Edits to an antibody Fv against a DUF1508 domain-containing protein

The starting design was an antibody Fv modelled against a DUF1508 domain-containing protein from a Chloroflexota bacterium.

Target: MPTGEAVRLYGGRYILRPVSETENGQYQYTIYARQGHKMLDSDPAETKEQAMSNAQQLVSVLEKARQL

Starting design: VH: EVQLVQSGAEVKKPGESLRISCKGSGYSFTSYHISWVRQMPGKGLEWMGRINLNSGRINYSPSFQGHVTLSADKSISTAYLQWSSLKASDTAIYYCARSSLRNSPLLDSWGQGTLVTVSS VL: DIQMTQSPSSLSASVGDRVTITCRASQSINTVLNWYQQKPGKAPKLLIYAYRILQSGVPSRFSGRLSGTDFTLTISSLQPEDFATYYCQQKDSYLFTFGQGTKVEIK

Predicted structure:
């Protein structure tokens, strides 16, 4: 069971999970596909809010590419 | 208009120090990273590292860790790439490029490049 | 651990030809792959991001596609200004990795 809260985007097509330990105490999210496999890590950030924003921005790019 | 303007070409000898610059204009400088990319003569592009212009945090490519220093002066919207002791193998064109702090994978604007020639 | 193999290393083509360049990534689920164009003596320029999204101002003759682990850049009808070297690039976390490049030359 993951220790951080998962965030589901686009009806669960993308699942964001916090990385439990990052370099230098930064915050970071990993993006997972609906099936549960890892897609990629988003950029780490100094605050949890910025790290979430980084992950959401990356998901928006992925979704734009999918819908073309 | 977004611009990244780099300092001029350099001719140096092995063992000399060097700092080259990249000045940004036409955008919010501290909302971006500046990455540095090496291109050796006749070769491809190699990412060297980046500096977060908001926090000052630096990430180096493992291949360049310990070989160069990245820095910036936010007050004049300028990023720097520096060697303490140049080698002949440092002969290359060096580009700066920006990417968004929002984890953009994009190097969406590039400087014109700085040719560094290191020869005896 | 991202490894990319870009092919071919060079090709010769005529104006009007259809040109396809391939970048094979070690992990196909990472669709954040970008394409850059570099003309001799000039800085690289972003063409395509997230494997298929054209950067603003890029002509529609450029397109990107993913099939399996193969990312492809296609130029549907080569123009004189398209003779250049093309690079693919991926990023995971903070690490940027470029392909080796494909030089497109005049036949």
């Amino acid at each position: 069971m993951p220790t951080g809260e998962a965030v589901r985007l686009y009806g669960g097509r993308y699942i964001l999970r916090p990385v439990s330990e990052t370099e230098n105490g930064q915050y970071q999210y990993t993006i997972y596909a609906r099936q549960g496999h890892k897609m990629l890590d988003s950029d780490p950030a100094e605050t949890k809010e910025q790290a979430m924003s980084n992950a959401q921005q990356l998901v928006s790019v992925l979704e734009k590419a999918r819908q073309l | 208009e977004v611009q990244l303007v780099q300092s001029g070409a350099e001719v140096k000898k092995p063992g000399e120090s060097l700092r080259i610059s990249c000045k940004g204009s036409g955008y919010s400088f501290t909302s971006y990273h500046i990455s540095w990319v090496r291109q050796m003569p006749g070769k491809g592009l190699e990412w060297m590292g980046r500096i977060n212009l908001n926090s000052g945090r630096i990430n180096y490519s493992p291949s360049f860790q310990g070989h160069v220093t990245l820095s910036a002066d936010k007050s004049i919207s300028t990023a720097y790439l520096q060697w303490s002791s140049l080698k002949a193998s440092d002969t290359a064109i060096y580009y700066c490029a920006r990417s968004s702090l929002r984890n953009s994978p994009l190097l969406d604007s590039w400087g014109q490049g700085t040719l560094v020639t290191v020869s005896s | 651990d991202i490894q990319m193999t870009q092919s071919p290393s060079s090709l010769s083509a005529s104006v009007g030809d259809r040109v396809t360049i391939t970048c094979r990534a070690s992990q196909s689920i990472n669709t954040v792959l970008n394409w850059y164009q570099q003309k001799p003596g000039k800085a690289p320029k972003l063409l395509i991001y997230a494997y298929r999204i054209l950067q603003s101002g890029v002509p529609s003759r450029f397109s990107g596609r993913l099939s399996g682990t193969d990312f492809t850049l296609t130029i549907s009808s080569l123009q004189p200004e398209d003779f250049a070297t093309y690079y693919c690039q991926q990023k995971d976390s903070y690490l940027f990795t470029f392909g080796q490049g494909t030089k497109v030359e005049i036949k």

All structures and changes in binding described here came from computation, not measurement. H: and L: mark the binder's heavy and light chains, and unprefixed residues belong to the target. Numbering runs sequentially along each chain and follows no antibody scheme.

At the start, CDR-L3 lay along a target strand, where L:Asp92 and L:Ser93 hydrogen-bonded to the backbone of Asp41. CDR-L1 rested on His37, Met39, Leu40 and Leu62, while CDR-L2 and the adjoining framework covered the end of a helix, from Val61 onward. H:Arg50 and L:Lys91 formed salt bridges with Asp43, H:Arg57 paired with Glu46, and H:Arg102 hydrogen-bonded to Ser53. Each step was compared with the baseline, the best design up to that point.

1. H:R57Y with L:N30Y was predicted to be strongly beneficial, and the pair became the baseline. In CDR-H2, H:Tyr57 gave up the arginine's salt bridge with Glu46 but hydrogen-bonded to Asn24 and packed against Asn24, Gln26 and Glu46. A broad ring with a polar tip plausibly suited these polar loops. In CDR-L1, L:Tyr30 lay on His37 and Met39, whereas the asparagine had touched Leu40. Elsewhere, L:Tyr94 met Pro44 and H:Arg102 lost its bond to Ser53. The gain could not be assigned to either edit alone.

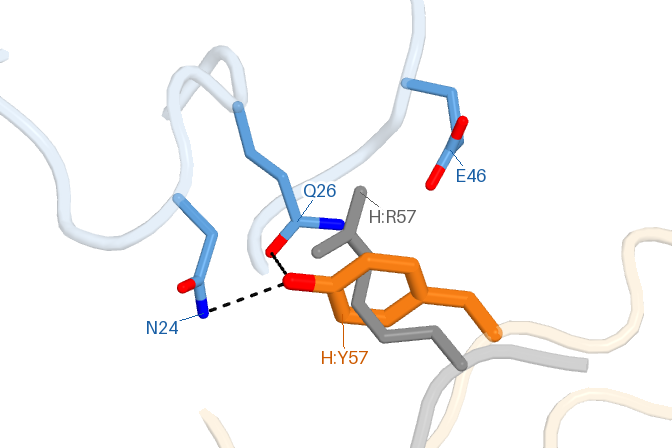
H:R57Y is shown beside Asn24, Gln26 and Glu46, with the old side chain in gray, the new one in orange and target residues in blue. The close-ups each come from a single predicted structure, whose polar contacts are dashed; a bond that most other predictions lack is treated as absent in the text.

2. H:S55N with H:R102V underperformed in silico and was not kept. In CDR-H2, H:Ser55 had made no steady contact, and the asparagine only grazed Glu46. In CDR-H3, valine packed against the helix residue Gln57, as the arginine had. These small differences did not explain the decline.

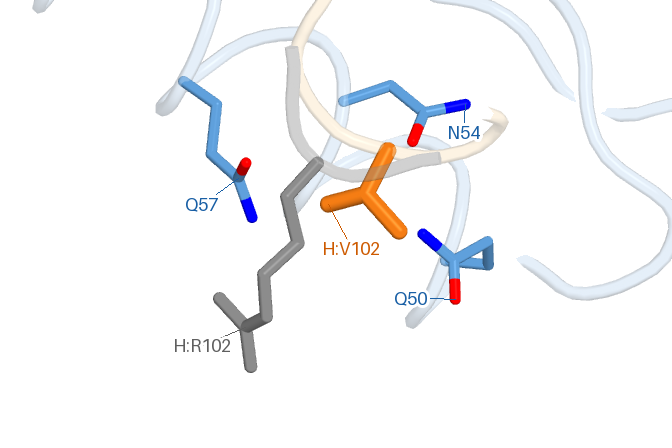
H:R102V is shown with Gln50, Asn54 and Gln57.

3. H:Y57T with L:R52K was inferior by the score, so the baseline stood. H:Thr57 hydrogen-bonded to Glu46 but lost the tyrosine's packing and its bond to Asn24. In CDR-L2, L:Arg52 had bonded to the backbone of Ala65 and Leu68; lysine still packed on these residues but bonded only to Ala65. Arginine's wide guanidinium group can span backbone carbonyls more readily than lysine's amine. Either loss could have mattered.

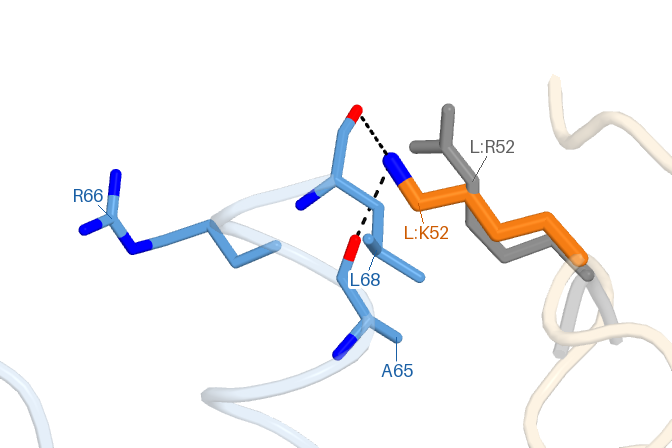
L:R52K is shown with Ala65, Arg66 and Leu68.

4. H:Y57R with L:D92R was predicted to be strongly deleterious and was dropped. H:Arg57 regained the Glu46 salt bridge and bonded to the backbone of Asn24. L:Asp92 had sat close to the like charge of Asp41, but arginine there lost the backbone bond and ended up near another like charge, Lys38. L:Ser93 also lost its bonds to Gln28 and Asp41, and L:Arg52 its bond to Ala65. New CDR-H3 bonds to Ser53 and Asn54 did not compensate. Disruption along the strand was a likely cause, although removing the tyrosine may have contributed.

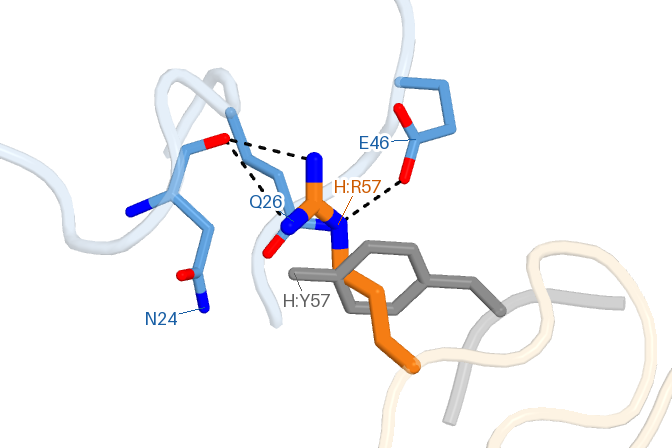
H:Y57R is shown with Asn24, Gln26 and Glu46.

5. L:R52Y with L:D92Y underperformed badly in silico, leaving the baseline unchanged. The variant could not be placed on the target with confidence, so its contacts were unknown. The edits had replaced residues that bonded to the target backbone at separate sites, the helix end and the strand, and the bulky rings may have been unable to stand in for them.

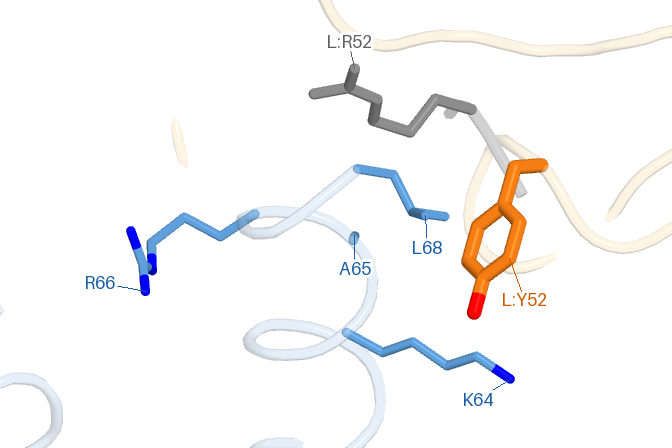
L:R52Y is shown with Lys64, Ala65, Arg66 and Leu68.

6. H:R102V with H:P105L, both in CDR-H3, was superior by the score and became the baseline. H:Pro105 had hardly reached Leu58, whereas leucine packed against Leu58 and Val61, a hydrophobic patch on the helix. H:Val102 only brushed Gln57, and H:Ser55 gained a hydrogen bond to Glu46. Since the same valine had been part of the decline in step 2, the leucine was the likelier source of the gain, though it was not tested alone.

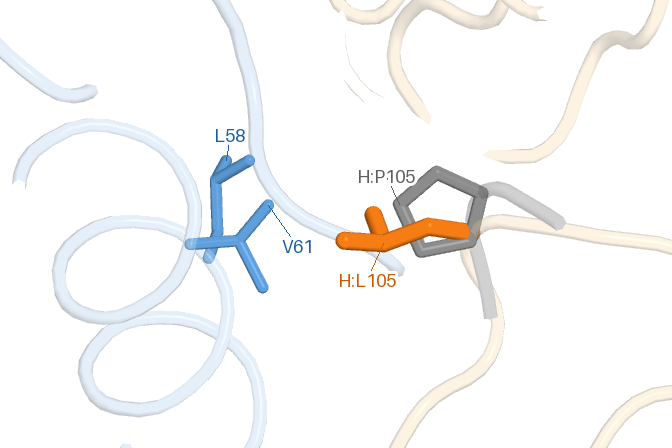
H:P105L is shown with Leu58 and Val61.

7. H:H33Y with L:R52K was predicted to be deleterious and was set aside. In CDR-H1, tyrosine made only the same glancing contact with Asp43 as histidine. L:Lys52 again lacked the bond to Leu68. Next to it, L:Tyr51 left Ala65 while L:Ile53 picked up Leu68. The clearer changes were thus in CDR-L2, which pointed tentatively to the lysine.

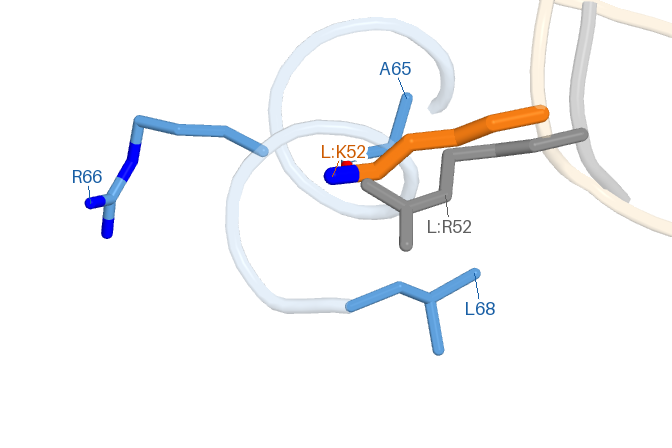
L:R52K is shown beside Ala65, Arg66 and Leu68.

8. H:S55N with L:R52K was inferior by the score and was not adopted. H:Asn55 lost the serine's hydrogen bond to Glu46, and nearby H:Tyr57 lost its bond to Asn24. L:Tyr51 and L:Ile53 shifted as in step 7. This time lysine kept the backbone bonds to Ala65 and Leu68, so a missing Leu68 bond could not account for every decline involving it. Here the loosening of CDR-H2 was a plausible cause.

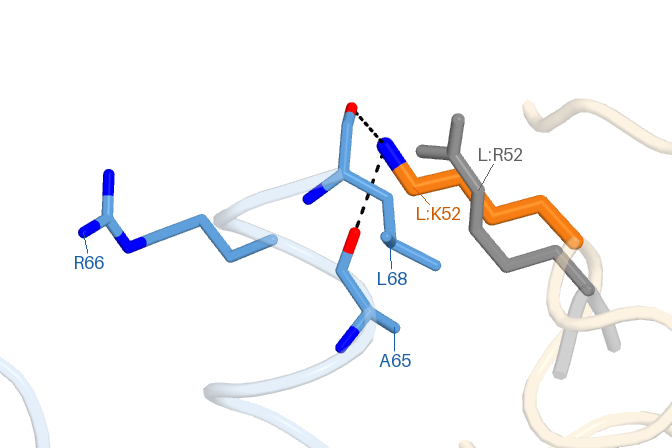
L:R52K is drawn with Ala65, Arg66 and Leu68.

9. H:N103V with L:Y30N outperformed the baseline in silico and replaced it. In CDR-H3, the asparagine had skimmed Gln57, and valine lightly touched Val61 as well, placing a nonpolar group by the hydrophobic patch. L:Asn30, the starting residue, traded the tyrosine's contact with Met39 for one with Leu40. H:Leu105 no longer packed on Leu58. These contacts gave no clear reason for the gain, but the reversal suggested that step 1 had owed more to H:Tyr57 than to L:Tyr30.

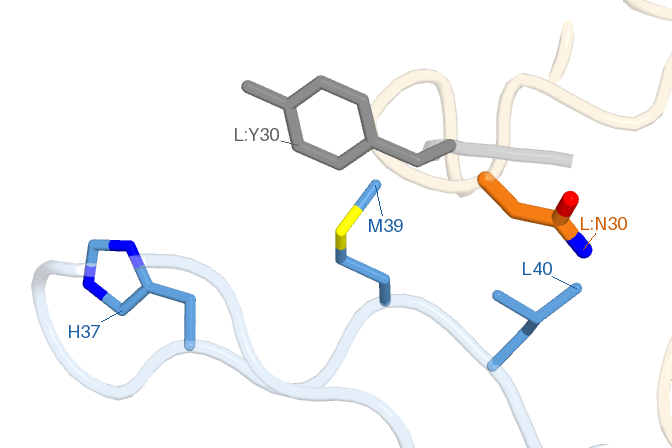
L:Y30N is shown with His37, Met39 and Leu40.

10. L:N30Y with L:R52K was far inferior by the score and was discarded. The tyrosine left Leu40 for Met39, and L:Ile29 lost its own contact with Met39, as though crowded out. L:Lys52 lacked the Leu68 bond, while H:Leu105 regained Leu58 and L:Ile53 reached Leu68. The drop was larger than in the other lysine variants, which hinted that tyrosine at L:30 carried a cost in this background.

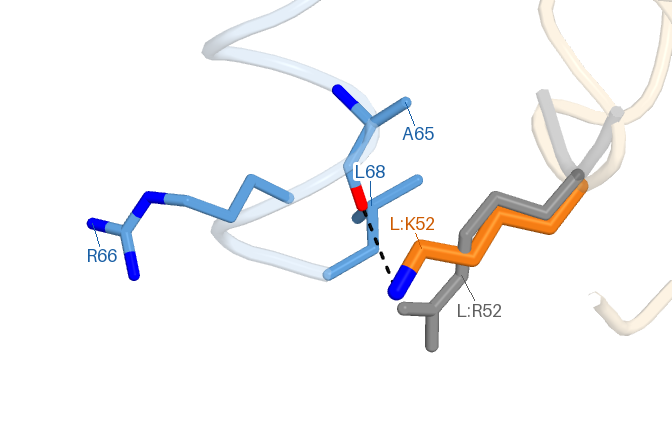
L:R52K appears with Ala65, Arg66 and Leu68.

11. H:H33R with L:S93H was predicted to be highly deleterious, and the baseline was retained. H:Arg33 formed a salt bridge with Asp43, but H:Arg50 lost its own, so the new charge appeared merely to replace an existing partner. L:His93 only grazed Asp41, losing the serine's bond to Gln28 and its backbone pairing with Asp41. The ring was probably too large for that close approach. H:Tyr57 also moved from Gln26 toward Glu23, and H:Leu105 left Val61.

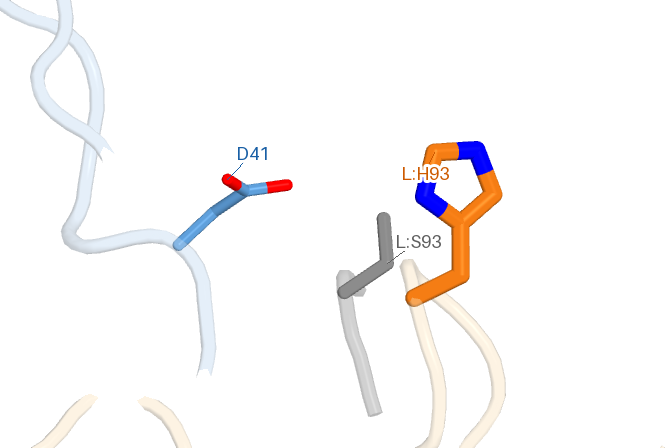
L:S93H is shown with Asp41, with the old binder laid onto the new pose.

12. H:L53T with H:I58T was predicted to be neutral and was not carried forward. Neither CDR-H2 position made steady contact with the target before or after, which probably explained the tolerance. On the light chain, L:Ile53 gained Leu68 and L:Tyr51 lost Ala65. That exchange had also occurred in steps 7 and 8, and its appearance here suggested that it mattered little.

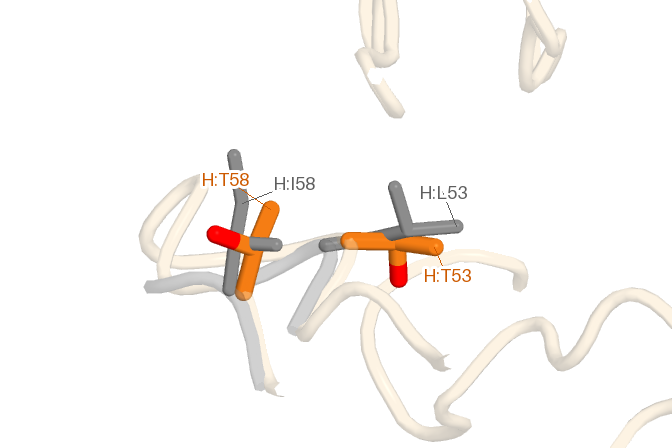
H:L53T and H:I58T are shown, with no target residue near enough to draw.

13. L:A50R with L:S93R underperformed severely in silico and was rejected. No reliable binding pose emerged. In CDR-L2, L:Ala50 had sat just within reach of Val61 and Ala65, and L:Ser93 had fitted closely against the strand. A long, charged side chain may have lacked room at either site.

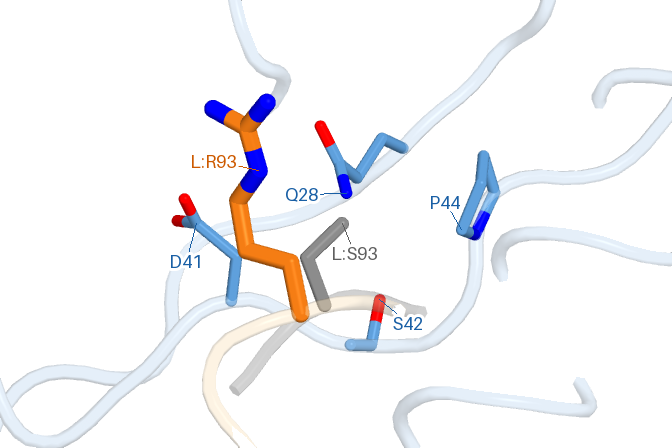
L:S93R is shown with Gln28, Asp41, Ser42 and Pro44, with the variant laid onto the earlier design's pose.

14. L:Y51T with L:R52F was much inferior by the score, so the baseline remained. L:Thr51 lost the tyrosine's contact with Ala65. L:Phe52 packed on Ala65 and Leu68, but its ring could not donate the arginine's hydrogen bonds. L:Asn30 and L:Val32 also left Leu40, and L:Tyr49 left Val61, although L:Val32 reached Leu62 and H:Leu105 reached Leu58. Packing alone seemed insufficient to hold the light chain in position at the helix end.

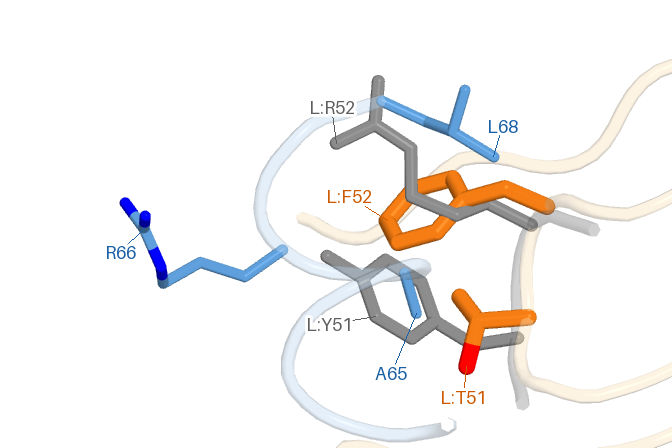
L:R52F and L:Y51T are shown with Ala65, Arg66 and Leu68.

15. L:I53M with L:D92T was predicted to be strongly deleterious and was not kept. Methionine preserved the packing on Lys64 and Ala65 and added Leu68. L:Thr92 made no steady contact, forfeiting the aspartate's packing on Leu40 and its backbone bond to Asp41. CDR-H3 gained contacts with Asp43, Asn54 and Leu58, but those of H:Tyr57 with Gln26, H:Leu105 with Val61 and L:Ile29 with Met39 disappeared. As in step 4, relieving the like charge at Asp41 seemed a poor trade for the aspartate's hold on the strand.

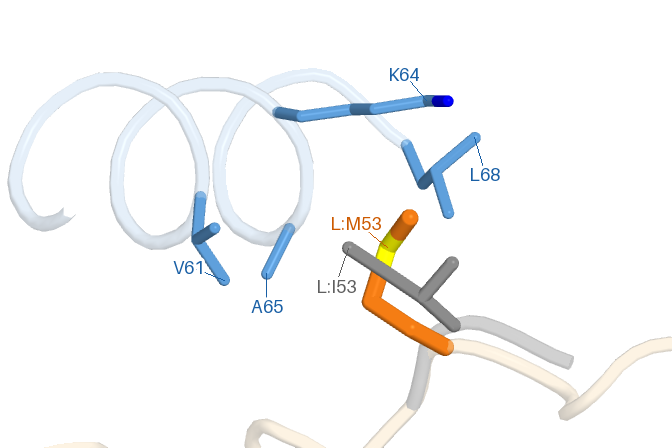
L:I53M is shown with Val61, Lys64, Ala65 and Leu68.

The best design came from step 9. It was far superior to the start by the score, and its interface was predicted with confidence. It carried H:R57Y, H:R102V, H:N103V and H:P105L, with the light chain back at its starting sequence.

Final design: VH: EVQLVQSGAEVKKPGESLRISCKGSGYSFTSYHISWVRQMPGKGLEWMGRINLNSGYINYSPSFQGHVTLSADKSISTAYLQWSSLKASDTAIYYCARSSLVVSLLLDSWGQGTLVTVSS VL: DIQMTQSPSSLSASVGDRVTITCRASQSINTVLNWYQQKPGKAPKLLIYAYRILQSGVPSRFSGRLSGTDFTLTISSLQPEDFATYYCQQKDSYLFTFGQGTKVEIK

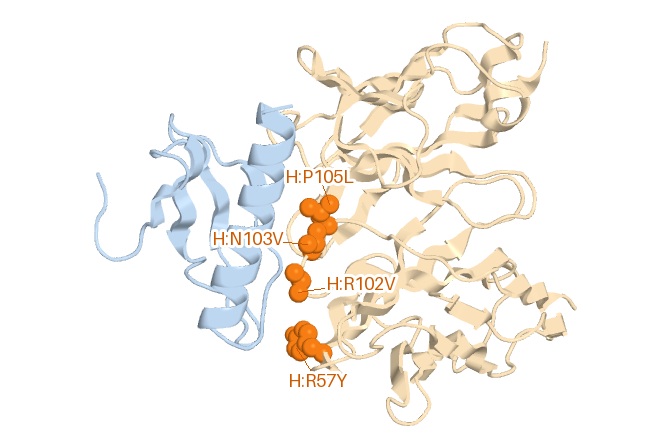
The final complex is shown with the target in pale blue, the binder in pale orange and side chains that differ from the start as orange spheres.

Every step paired its edits, so the preferences at single positions remained inferences. The predictions favored short, polar side chains against the Asp41 strand, namely L:Asp92 and L:Ser93, and arginine at L:52 to bond with the backbone of Ala65 and Leu68. The best design also kept the positive charges of H:Arg50 and L:Lys91 on Asp43, and the packing of L:Ile29, L:Asn30 and L:Val32 on Met39 and Leu40. Improvements came with tyrosine at H:57, offering a ring and a hydroxyl to the Asn24 and Gln26 loop, and with aliphatic CDR-H3 residues along the helix, especially H:Leu105 against Val61.

The predictions disfavored variants that replaced L:Arg52, even with lysine, removed L:Asp92 or enlarged L:Ser93. Asparagine at H:55 and added bulk at H:33 or L:50 appeared only in inferior designs. Overall, the modelled target favored a binder that preserved the light chain's backbone hydrogen bonds and added packing through the heavy chain.